Modeled binding of a two-helix minibinder to a KTSC domain-containing protein

The target was a KTSC domain-containing protein from Alteribacter.

Target sequence: MLNQPVKQTYYKVHKVTNSIEQKTVEHERTLTMDQNEIQTAHRSFKFKDVFDISYRPLQEEEGLLYLHTSKGVYSYMVKDDPAPFIDAFKKLDRQES

Starting binder sequence: DEDLKKVDGQFRGLLEVIREELVVFRASRKGLRETYRTFSRVLRRMKRRYRKNPKARRRIRRRRRRLKSVMSRALLENFGEYLLNQ

Predicted complex (target, then binder):
């Protein structure tokens, strides 16, 4: 059981185009997890509806965190090591019966 | 059926992860094996969640066979080593 929500910073990337050039903009956002839900900036998943959380490293400081849910797979670009977040998920998943 | 939609959506997502691993990331053997382990965990939990829904169970079984086929072909084509011994 977690006494406080566990957080993972992720980044949303989009391109902004003007008449001269394209720019890439990153917005910093947070995944938050407790025993009841995993919440993002735009949506919430009941904890029981998340089947697994996995990680694909891309570069030294960058990778993709995947949420495998009953609604499909959602990907989040992360720059911090997600091991604490994933380990917290595994701990909560073992306690749920 | 809402359960069937959720099953189909989850498998669609899993297939997209395979495509990313093969096309975008040009996966190593290790990367593909880790992807397969993740799918095994997800499939186990899906089977448990829908165990009392016969239509969902049949759909999961059918889609799992296709997923295994896709993963087996990907490993054979990229590394040439395991499909014939499954």
């Amino acid at each position: 059981m977690l006494n406080q929500p566990v957080k993972q910073t992720y980044y949303k990337v989009h391109k902004v185009t003007n008449s001269i050039e394209q720019k890439t903009v990153e917005h910093e956002r947070t995944l938050t997890m407790d025993q009841n839900e995993i919440q993002t900036a735009h949506r919430s998943f009941k904890f029981k509806d998340v089947f697994d959380i996995s990680y694909r490293p891309l570069q030294e400081e960058e990778g993709l965190l995947y949420l495998h849910t009953s609604k499909g797979v959602y990907s989040y670009m992360v720059k911090d090591d997600p091991a604490p977040f994933i380990d917290a998920f595994k701990k909560l998943d073992r306690q749920e019966s | 059926d809402e359960d069937l939609k959720k099953v189909d959506g989850q498998f669609r997502g899993l297939l997209e992860v395979i495509r990313e691993e093969l096309v975008v990331f040009r996966a190593s053997r290790k990367g593909l094996r880790e992807t397969y382990r993740t799918f095994s965990r997800v499939l186990r939990r899906m089977k448990r969640r829908y165990r009392k829904n016969p239509k969902a169970r049949r759909r999961i079984r059918r889609r799992r066979r296709r997923l295994k086929s896709v993963m087996s072909r990907a490993l054979l084509e990229n590394f040439g080593e395991y499909l014939l011994n499954q």

All structures described here were predicted by computation, and every effect on binding was scored from those predicted interfaces rather than measured.

When T38L was modeled on the starting binder, the predicted complex with the target was destabilized. Thr38, in the binder's helix 2, had packed on target Ser54 and His68; Leu38 kept only the Ser54 contact, and binder Val42 lost its packing on Phe51. The larger nonpolar side chain probably suited this partly polar patch less well. The starting binder remained the working design.

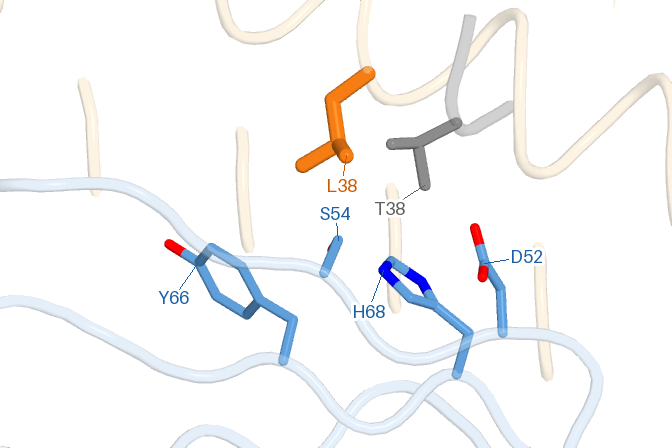
T38L beside target Asp52, Ser54, Tyr66 and His68, with the old side chain in gray, the new one in orange and the target's residues in blue. Only one of the repeated predictions is pictured each time, with dashes for its possible hydrogen bonds; the description keeps to bonds found in a majority of the models.

In the next model, E21R, F25I and R41K together appeared to leave the binder much worse at binding the target. In the working design, Glu21 on helix 1 formed a salt bridge with target Arg56, Phe25 packed on Arg56, Leu58 and Leu64, and Arg41 on helix 2 paired with Asp52. The new complex was not placed reliably enough to read its contacts. Arginine at position 21 would set like charges against each other at Arg56, a plausible part of the loss, though the three swaps were not separated. The working design did not change.

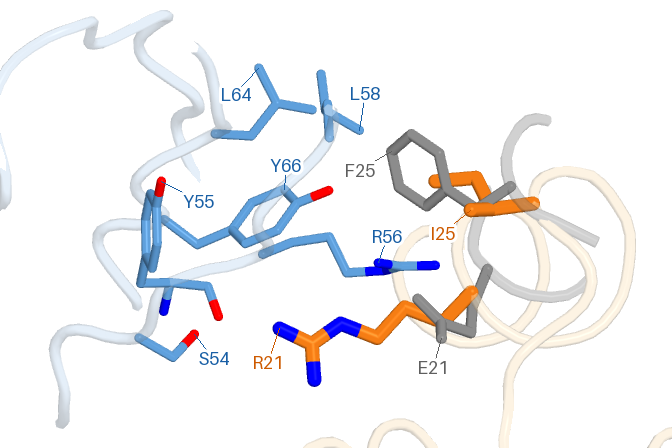
F25I and E21R, laid onto the earlier design's pose, near target Ser54, Tyr55, Arg56, Leu58, Leu64 and Tyr66.

Binding was evaluated for R41S, R45M and R49L, a set of helix 2 swaps that was predicted to hurt binding severely. The three arginines had formed salt bridges with target Asp52, Asp93 and Asp49 respectively, and Arg45 and Arg49 also packed on Phe51. No dependable placement emerged for the new side chains. Removing three positive charges from an acidic region likely weakened the attraction, even though Arg49 had also sat close to the like-charged Lys48. The starting binder was kept.

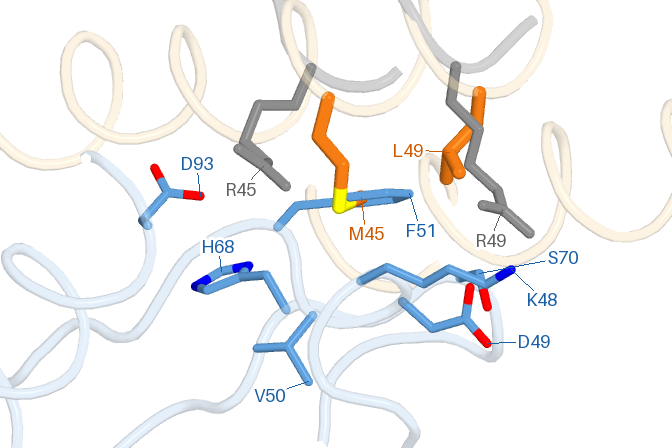
R45M and R49L, laid onto the earlier design's pose, near target Lys48, Asp49, Val50, Phe51, His68, Ser70 and Asp93.

When it came to G9R, Q10N and L14M, all on helix 1, predicted binding to the target got better. Gly9 had made only slight contact with target Gly72, whereas Arg9 hydrogen-bonded to the backbone of Ser70 and packed on Lys71. Asn10 kept both of Gln10's contacts, packing on Phe51 and a hydrogen bond to the backbone of Thr69. Met14, like Leu14, only grazed His68 and Val73. Elsewhere, binder Phe39 gained packing on His68, while Glu20 lost its hydrogen bond to Tyr66. The longer, polar Arg9 may have helped, but the gain belongs to the set. This triple variant became the working design.

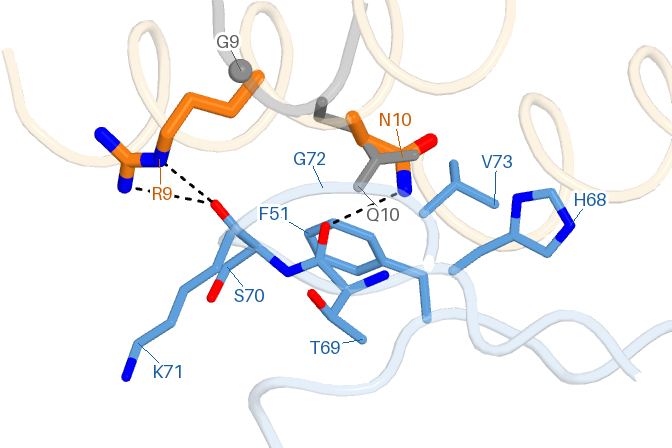
Q10N and G9R near target Phe51, His68, Thr69, Ser70, Lys71, Gly72 and Val73.

The likely effect of R9K, M46A and R48K was that binding got much weaker. Lys9 still packed on target Lys71 but lost the hydrogen bond to the backbone of Ser70. On helix 2, Ala46 still packed on Phe51, as Met46 had, and Lys48 lost Arg48's slight contact with Asp93. Alanine offers less nonpolar surface than methionine, which may have contributed, but these modest changes do not fully explain so large a drop. The working design stayed in place.

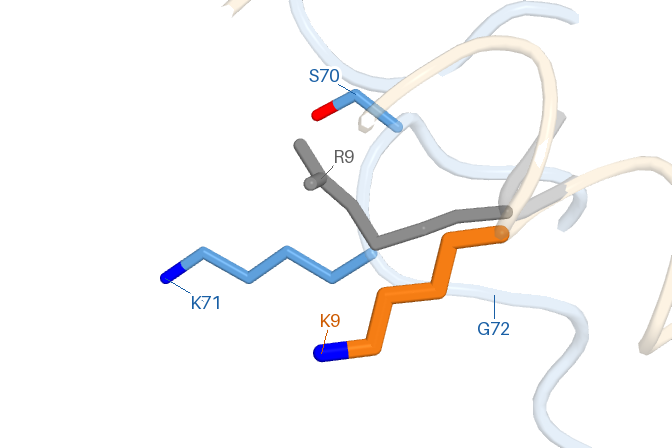
R9K near target Ser70, Lys71 and Gly72.

The binder bearing N10I was predicted to stick to the target far worse than the working design. Asn10, on helix 1, had packed on target Phe51 and hydrogen-bonded to the backbone of Thr69. With isoleucine, the predicted arrangement was too uncertain to interpret. A branched, nonpolar side chain probably fits this site poorly. Because this was a single swap, the predicted loss can be assigned to it. Asn10 was retained.

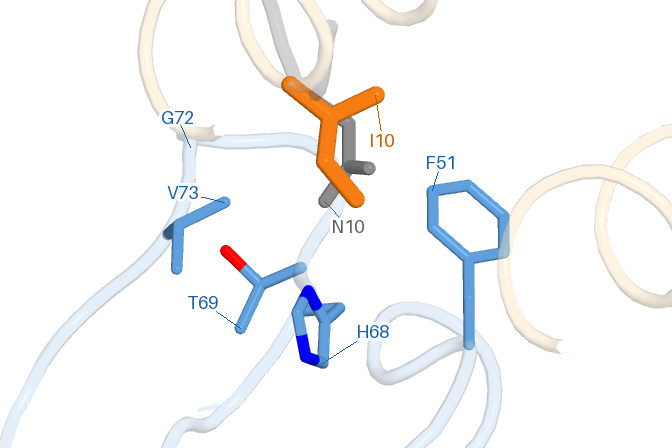
N10I near target Phe51, His68, Thr69, Gly72 and Val73.

When N10D, E21L and Y50R were modeled together, the predicted complex was strongly destabilized. Asn10 had contacted target Phe51 and the backbone of Thr69, Glu21 had paired with Arg56, and Tyr50 on helix 2 had packed on Phe51. None of the replacements had a trustworthy position. Leucine at 21 cannot form a salt bridge with Arg56, a probable cost, but the individual contributions remain unknown. The working design was unchanged.

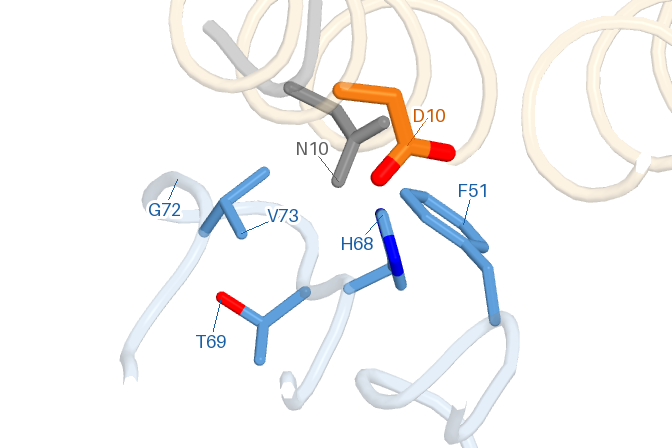
N10D, laid onto the earlier design's pose, near target Phe51, His68, Thr69, Gly72 and Val73.

In the model carrying G13A, R49E and R51Q, the binder appeared much worse at binding the target. Gly13, on helix 1, had made slight contact with target Val73, and Arg51, in a loop, had no stable contact. Arg49, on helix 2, had formed a salt bridge with Asp93, hydrogen-bonded to the backbones of Lys48 and Val50, and packed on Phe51. The modeled interface was too unsettled to show what replaced these contacts. Glutamate at 49 would place negative charge near Asp93, which likely hurt, although the swap was not tested alone. The working design was carried forward as it was.

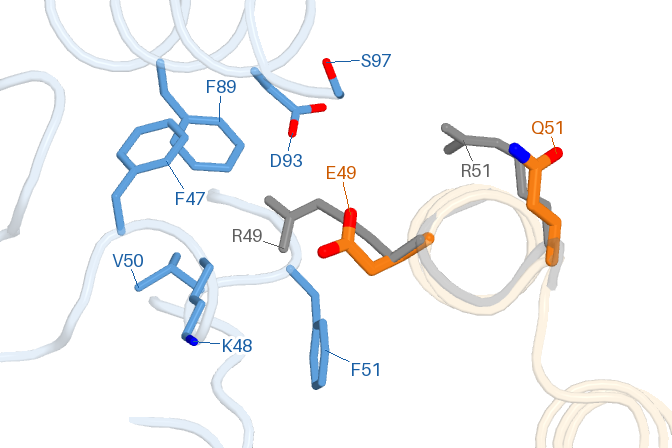
R49E and R51Q, laid onto the earlier design's pose, near target Phe47, Lys48, Val50, Phe51, Phe89, Asp93 and Ser97.

Binding was evaluated for Y50F, which was predicted neither to help nor to hurt. Both Tyr50 and Phe50, on helix 2, packed on target Phe51. The aromatic ring was preserved, so the hydroxyl appears to matter little here. Tyr50 stayed in the working design.

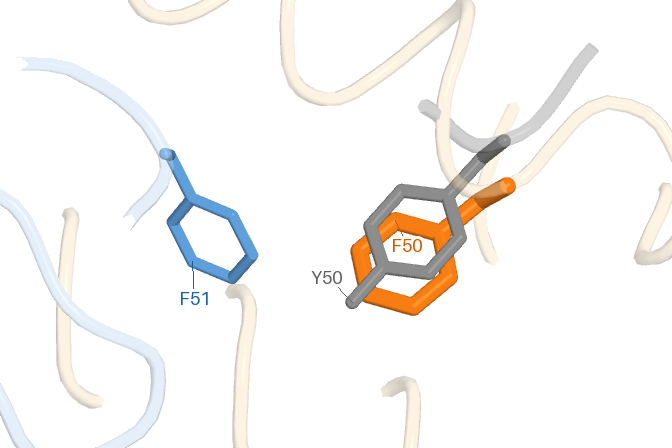
Y50F near target Phe51.

With K6V, R45N and R48N, predicted binding to the target got worse. Lys6, on helix 1, lost its salt bridge with target Asp49; Val6 packed on Phe51 and Ser70 instead. On helix 2, Arg45 had paired with Asp52 and Asp93, while Asn45 kept only a hydrogen bond to Asp52. Asn48 lost a slight contact with Asp93. Binder Arg41 gained a salt bridge with Asp52, but Asn10 lost its packing on Phe51. The net loss of positive charge beside acidic residues probably weighed against this set, which was not adopted.

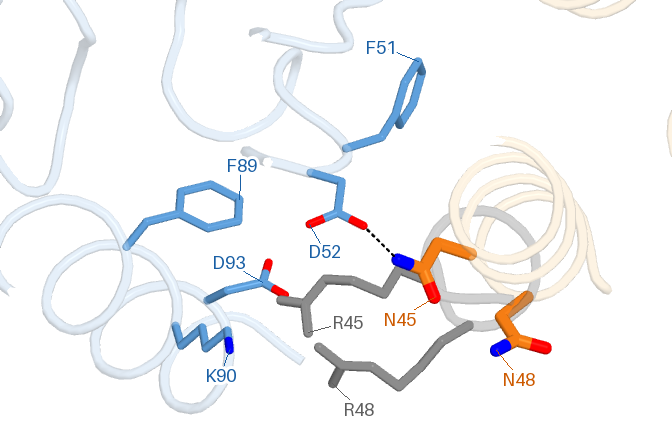
R45N and R48N near target Phe51, Asp52, Phe89, Lys90 and Asp93.

The likely effect of V42T was that binding got stronger. Val42, on helix 2, had packed on target Asp52 and His68; Thr42 kept that packing and added a hydrogen bond to Asp52. Binder Met14 also gained packing on His68. A small polar side chain plausibly suits the charged Asp52 better than a purely nonpolar one. As a single swap, V42T accounts for the predicted gain, and it entered the working design.

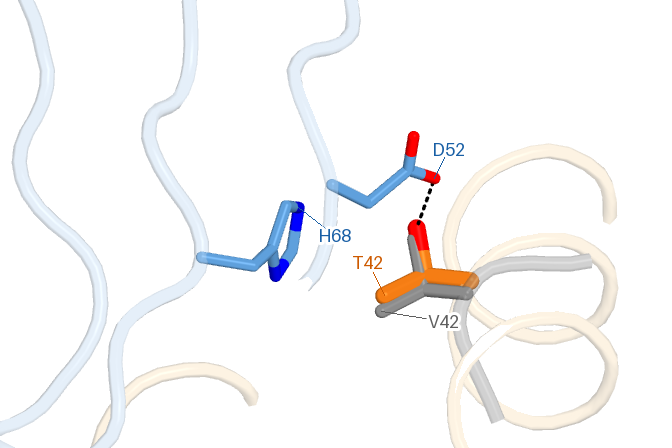
V42T near target Asp52 and His68.

The binder bearing K6T was predicted to stick to the target far worse than the working design. Lys6 had formed a salt bridge with target Asp49 and packed on Ser70; Thr6 packed on Phe51 and Ser70 without the charge pairing. Binder Asn10 lost packing on Phe51, and Val17 lost packing on Val73. The missing positive charge opposite Asp49 is the likeliest cause. Lys6 was kept.

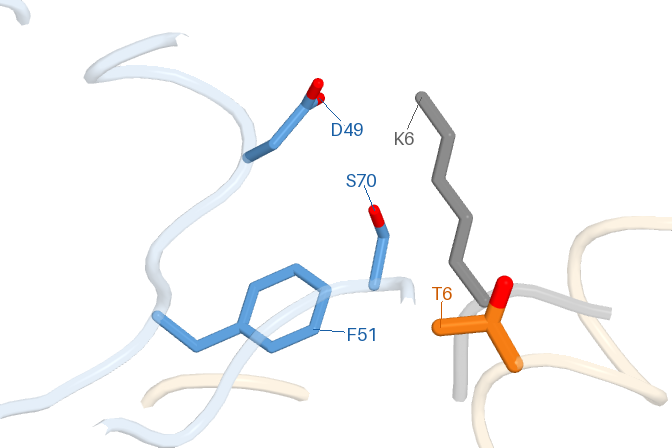
K6T near target Asp49, Phe51 and Ser70.

When R9G, N10A and T42V were modeled together, the predicted complex was essentially unaffected. Gly9 made only slight contacts around target Ser70 and Lys71. Ala10 kept packing on Phe51 but lost His68 and the hydrogen bond to the backbone of Thr69. Val42 still packed on Asp52 and His68 without the hydrogen bond to Asp52. Binder Met14 and Glu21 also lost contacts, with His68 and Tyr66. The contacts do not explain why these losses carried no predicted cost. The working design kept Arg9, Asn10 and Thr42.

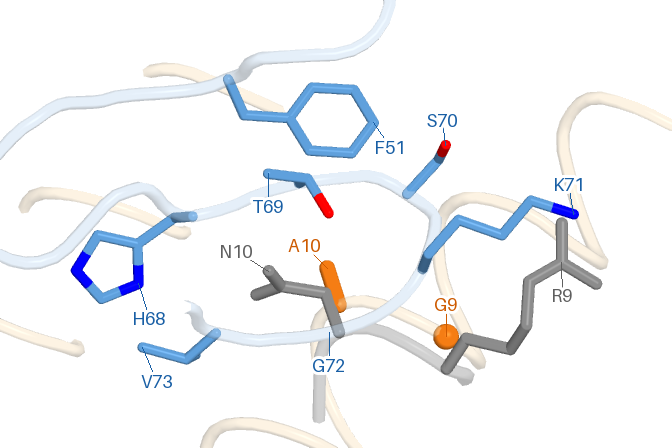
N10A and R9G near target Phe51, His68, Thr69, Ser70, Lys71, Gly72 and Val73.

In the model with E16R, F25L and N85D, the binder appeared better at binding the target. On helix 1, Glu16 had no stable target contact, whereas Arg16 hydrogen-bonded to the backbone of target Val73. Phe25 had packed on Leu64; Leu25 touched Leu58 and Leu64 only lightly. Position 85, in a loop, had no stable contact before or after. The new Arg16 contact may have contributed, but the swaps were not separated. All three entered the working design.

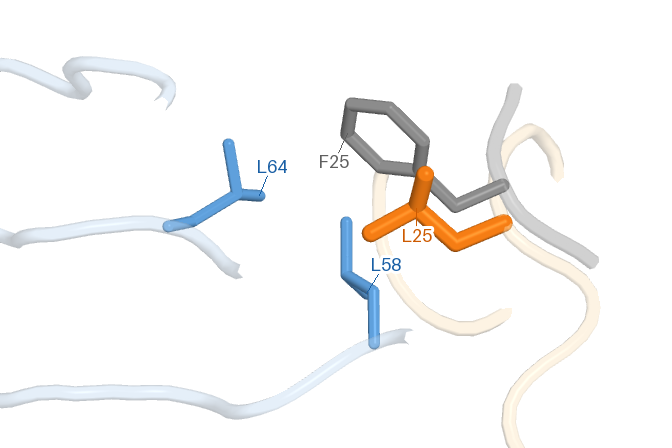
F25L near target Leu58 and Leu64.

Binding was evaluated for T35I, which was predicted to hurt. Thr35, on helix 2, had hydrogen-bonded to target Arg56; Ile35 packed on it instead. Binder Asn10 lost packing on His68, and Glu21 lost packing on Arg56. A nonpolar side chain is probably a poorer partner for the charged arginine. Thr35 remained.

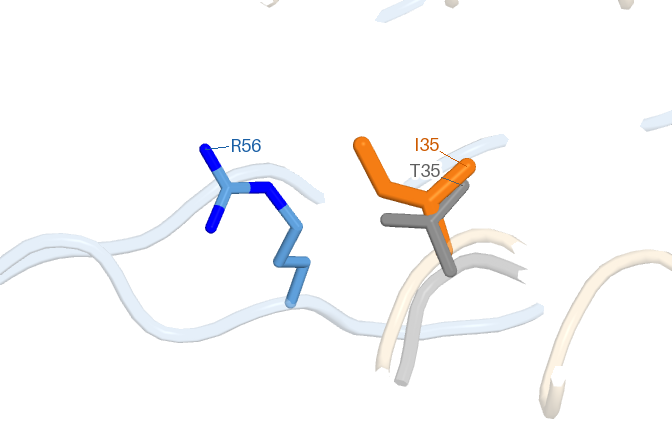
T35I near target Arg56.

When it came to T35I, T38L and Y50F together, predicted binding stayed about where it was. Ile35 again replaced the hydrogen bond to target Arg56 with packing. Leu38 packed on Arg56 and Tyr66, where Thr38 had only brushed Ser54, and Phe50 kept its packing on Phe51. Binder Glu34 gained packing on Arg56, while Asn10, Glu21 and Arg49 each lost a packing contact. The added nonpolar contact from Leu38 may have offset the loss of Thr35. The working design was not replaced.

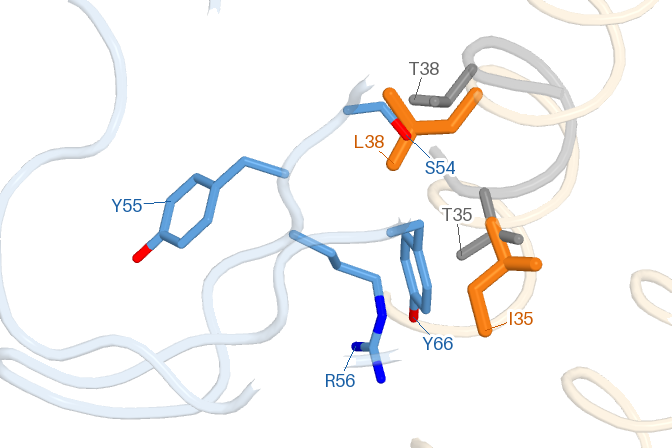
T38L and T35I near target Ser54, Tyr55, Arg56 and Tyr66.

The best design overall was therefore the one carrying G9R, Q10N, L14M, E16R, F25L, V42T and N85D, predicted to bind far better than the starting binder.

Final binder sequence: DEDLKKVDRNFRGMLRVIREELVVLRASRKGLRETYRTFSRTLRRMKRRYRKNPKARRRIRRRRRRLKSVMSRALLENFGEYLLDQ

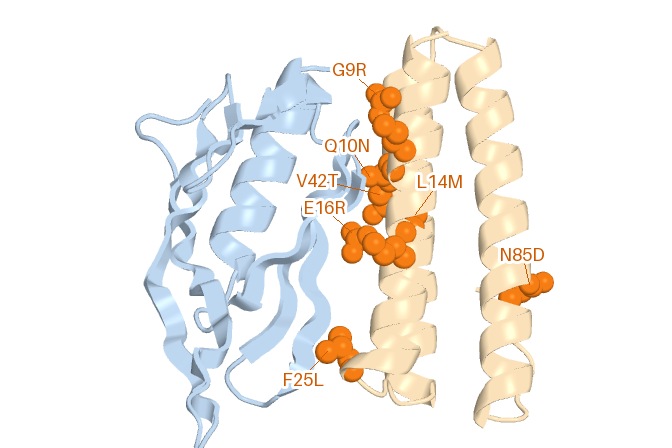
The whole final complex, with the target in pale blue, the binder in pale orange and the side chains that differ from the start as orange spheres.

The predictions favor a binder that matches this target's charges around a nonpolar center at Phe51. Position 6 calls for a positive side chain facing Asp49: threonine alone was costly, and valine was part of a weaker set. Arginines at 41, 45 and 49 suit the acidic stretch containing Asp49, Asp52 and Asp93, although their replacements were tested only in groups. Glutamate at 21 suits Arg56; arginine and leucine there both appeared in much weaker sets. Position 50 needs an aromatic ring on Phe51, with or without the hydroxyl. Methionine at 46 also packs there, but its importance was not isolated.

Position 10 accepts asparagine, and alanine was tolerated in one set, but isoleucine should be avoided. Threonine at 42 is favored beside Asp52 and His68, though a return to valine cost nothing in company with other swaps. Threonine at 35 is preferred near Arg56, and leucine at 38 was harmful alone yet tolerated in a later combination. Arginines at 9 and 16 add backbone contacts within improved sets, but their separate value remains unproven.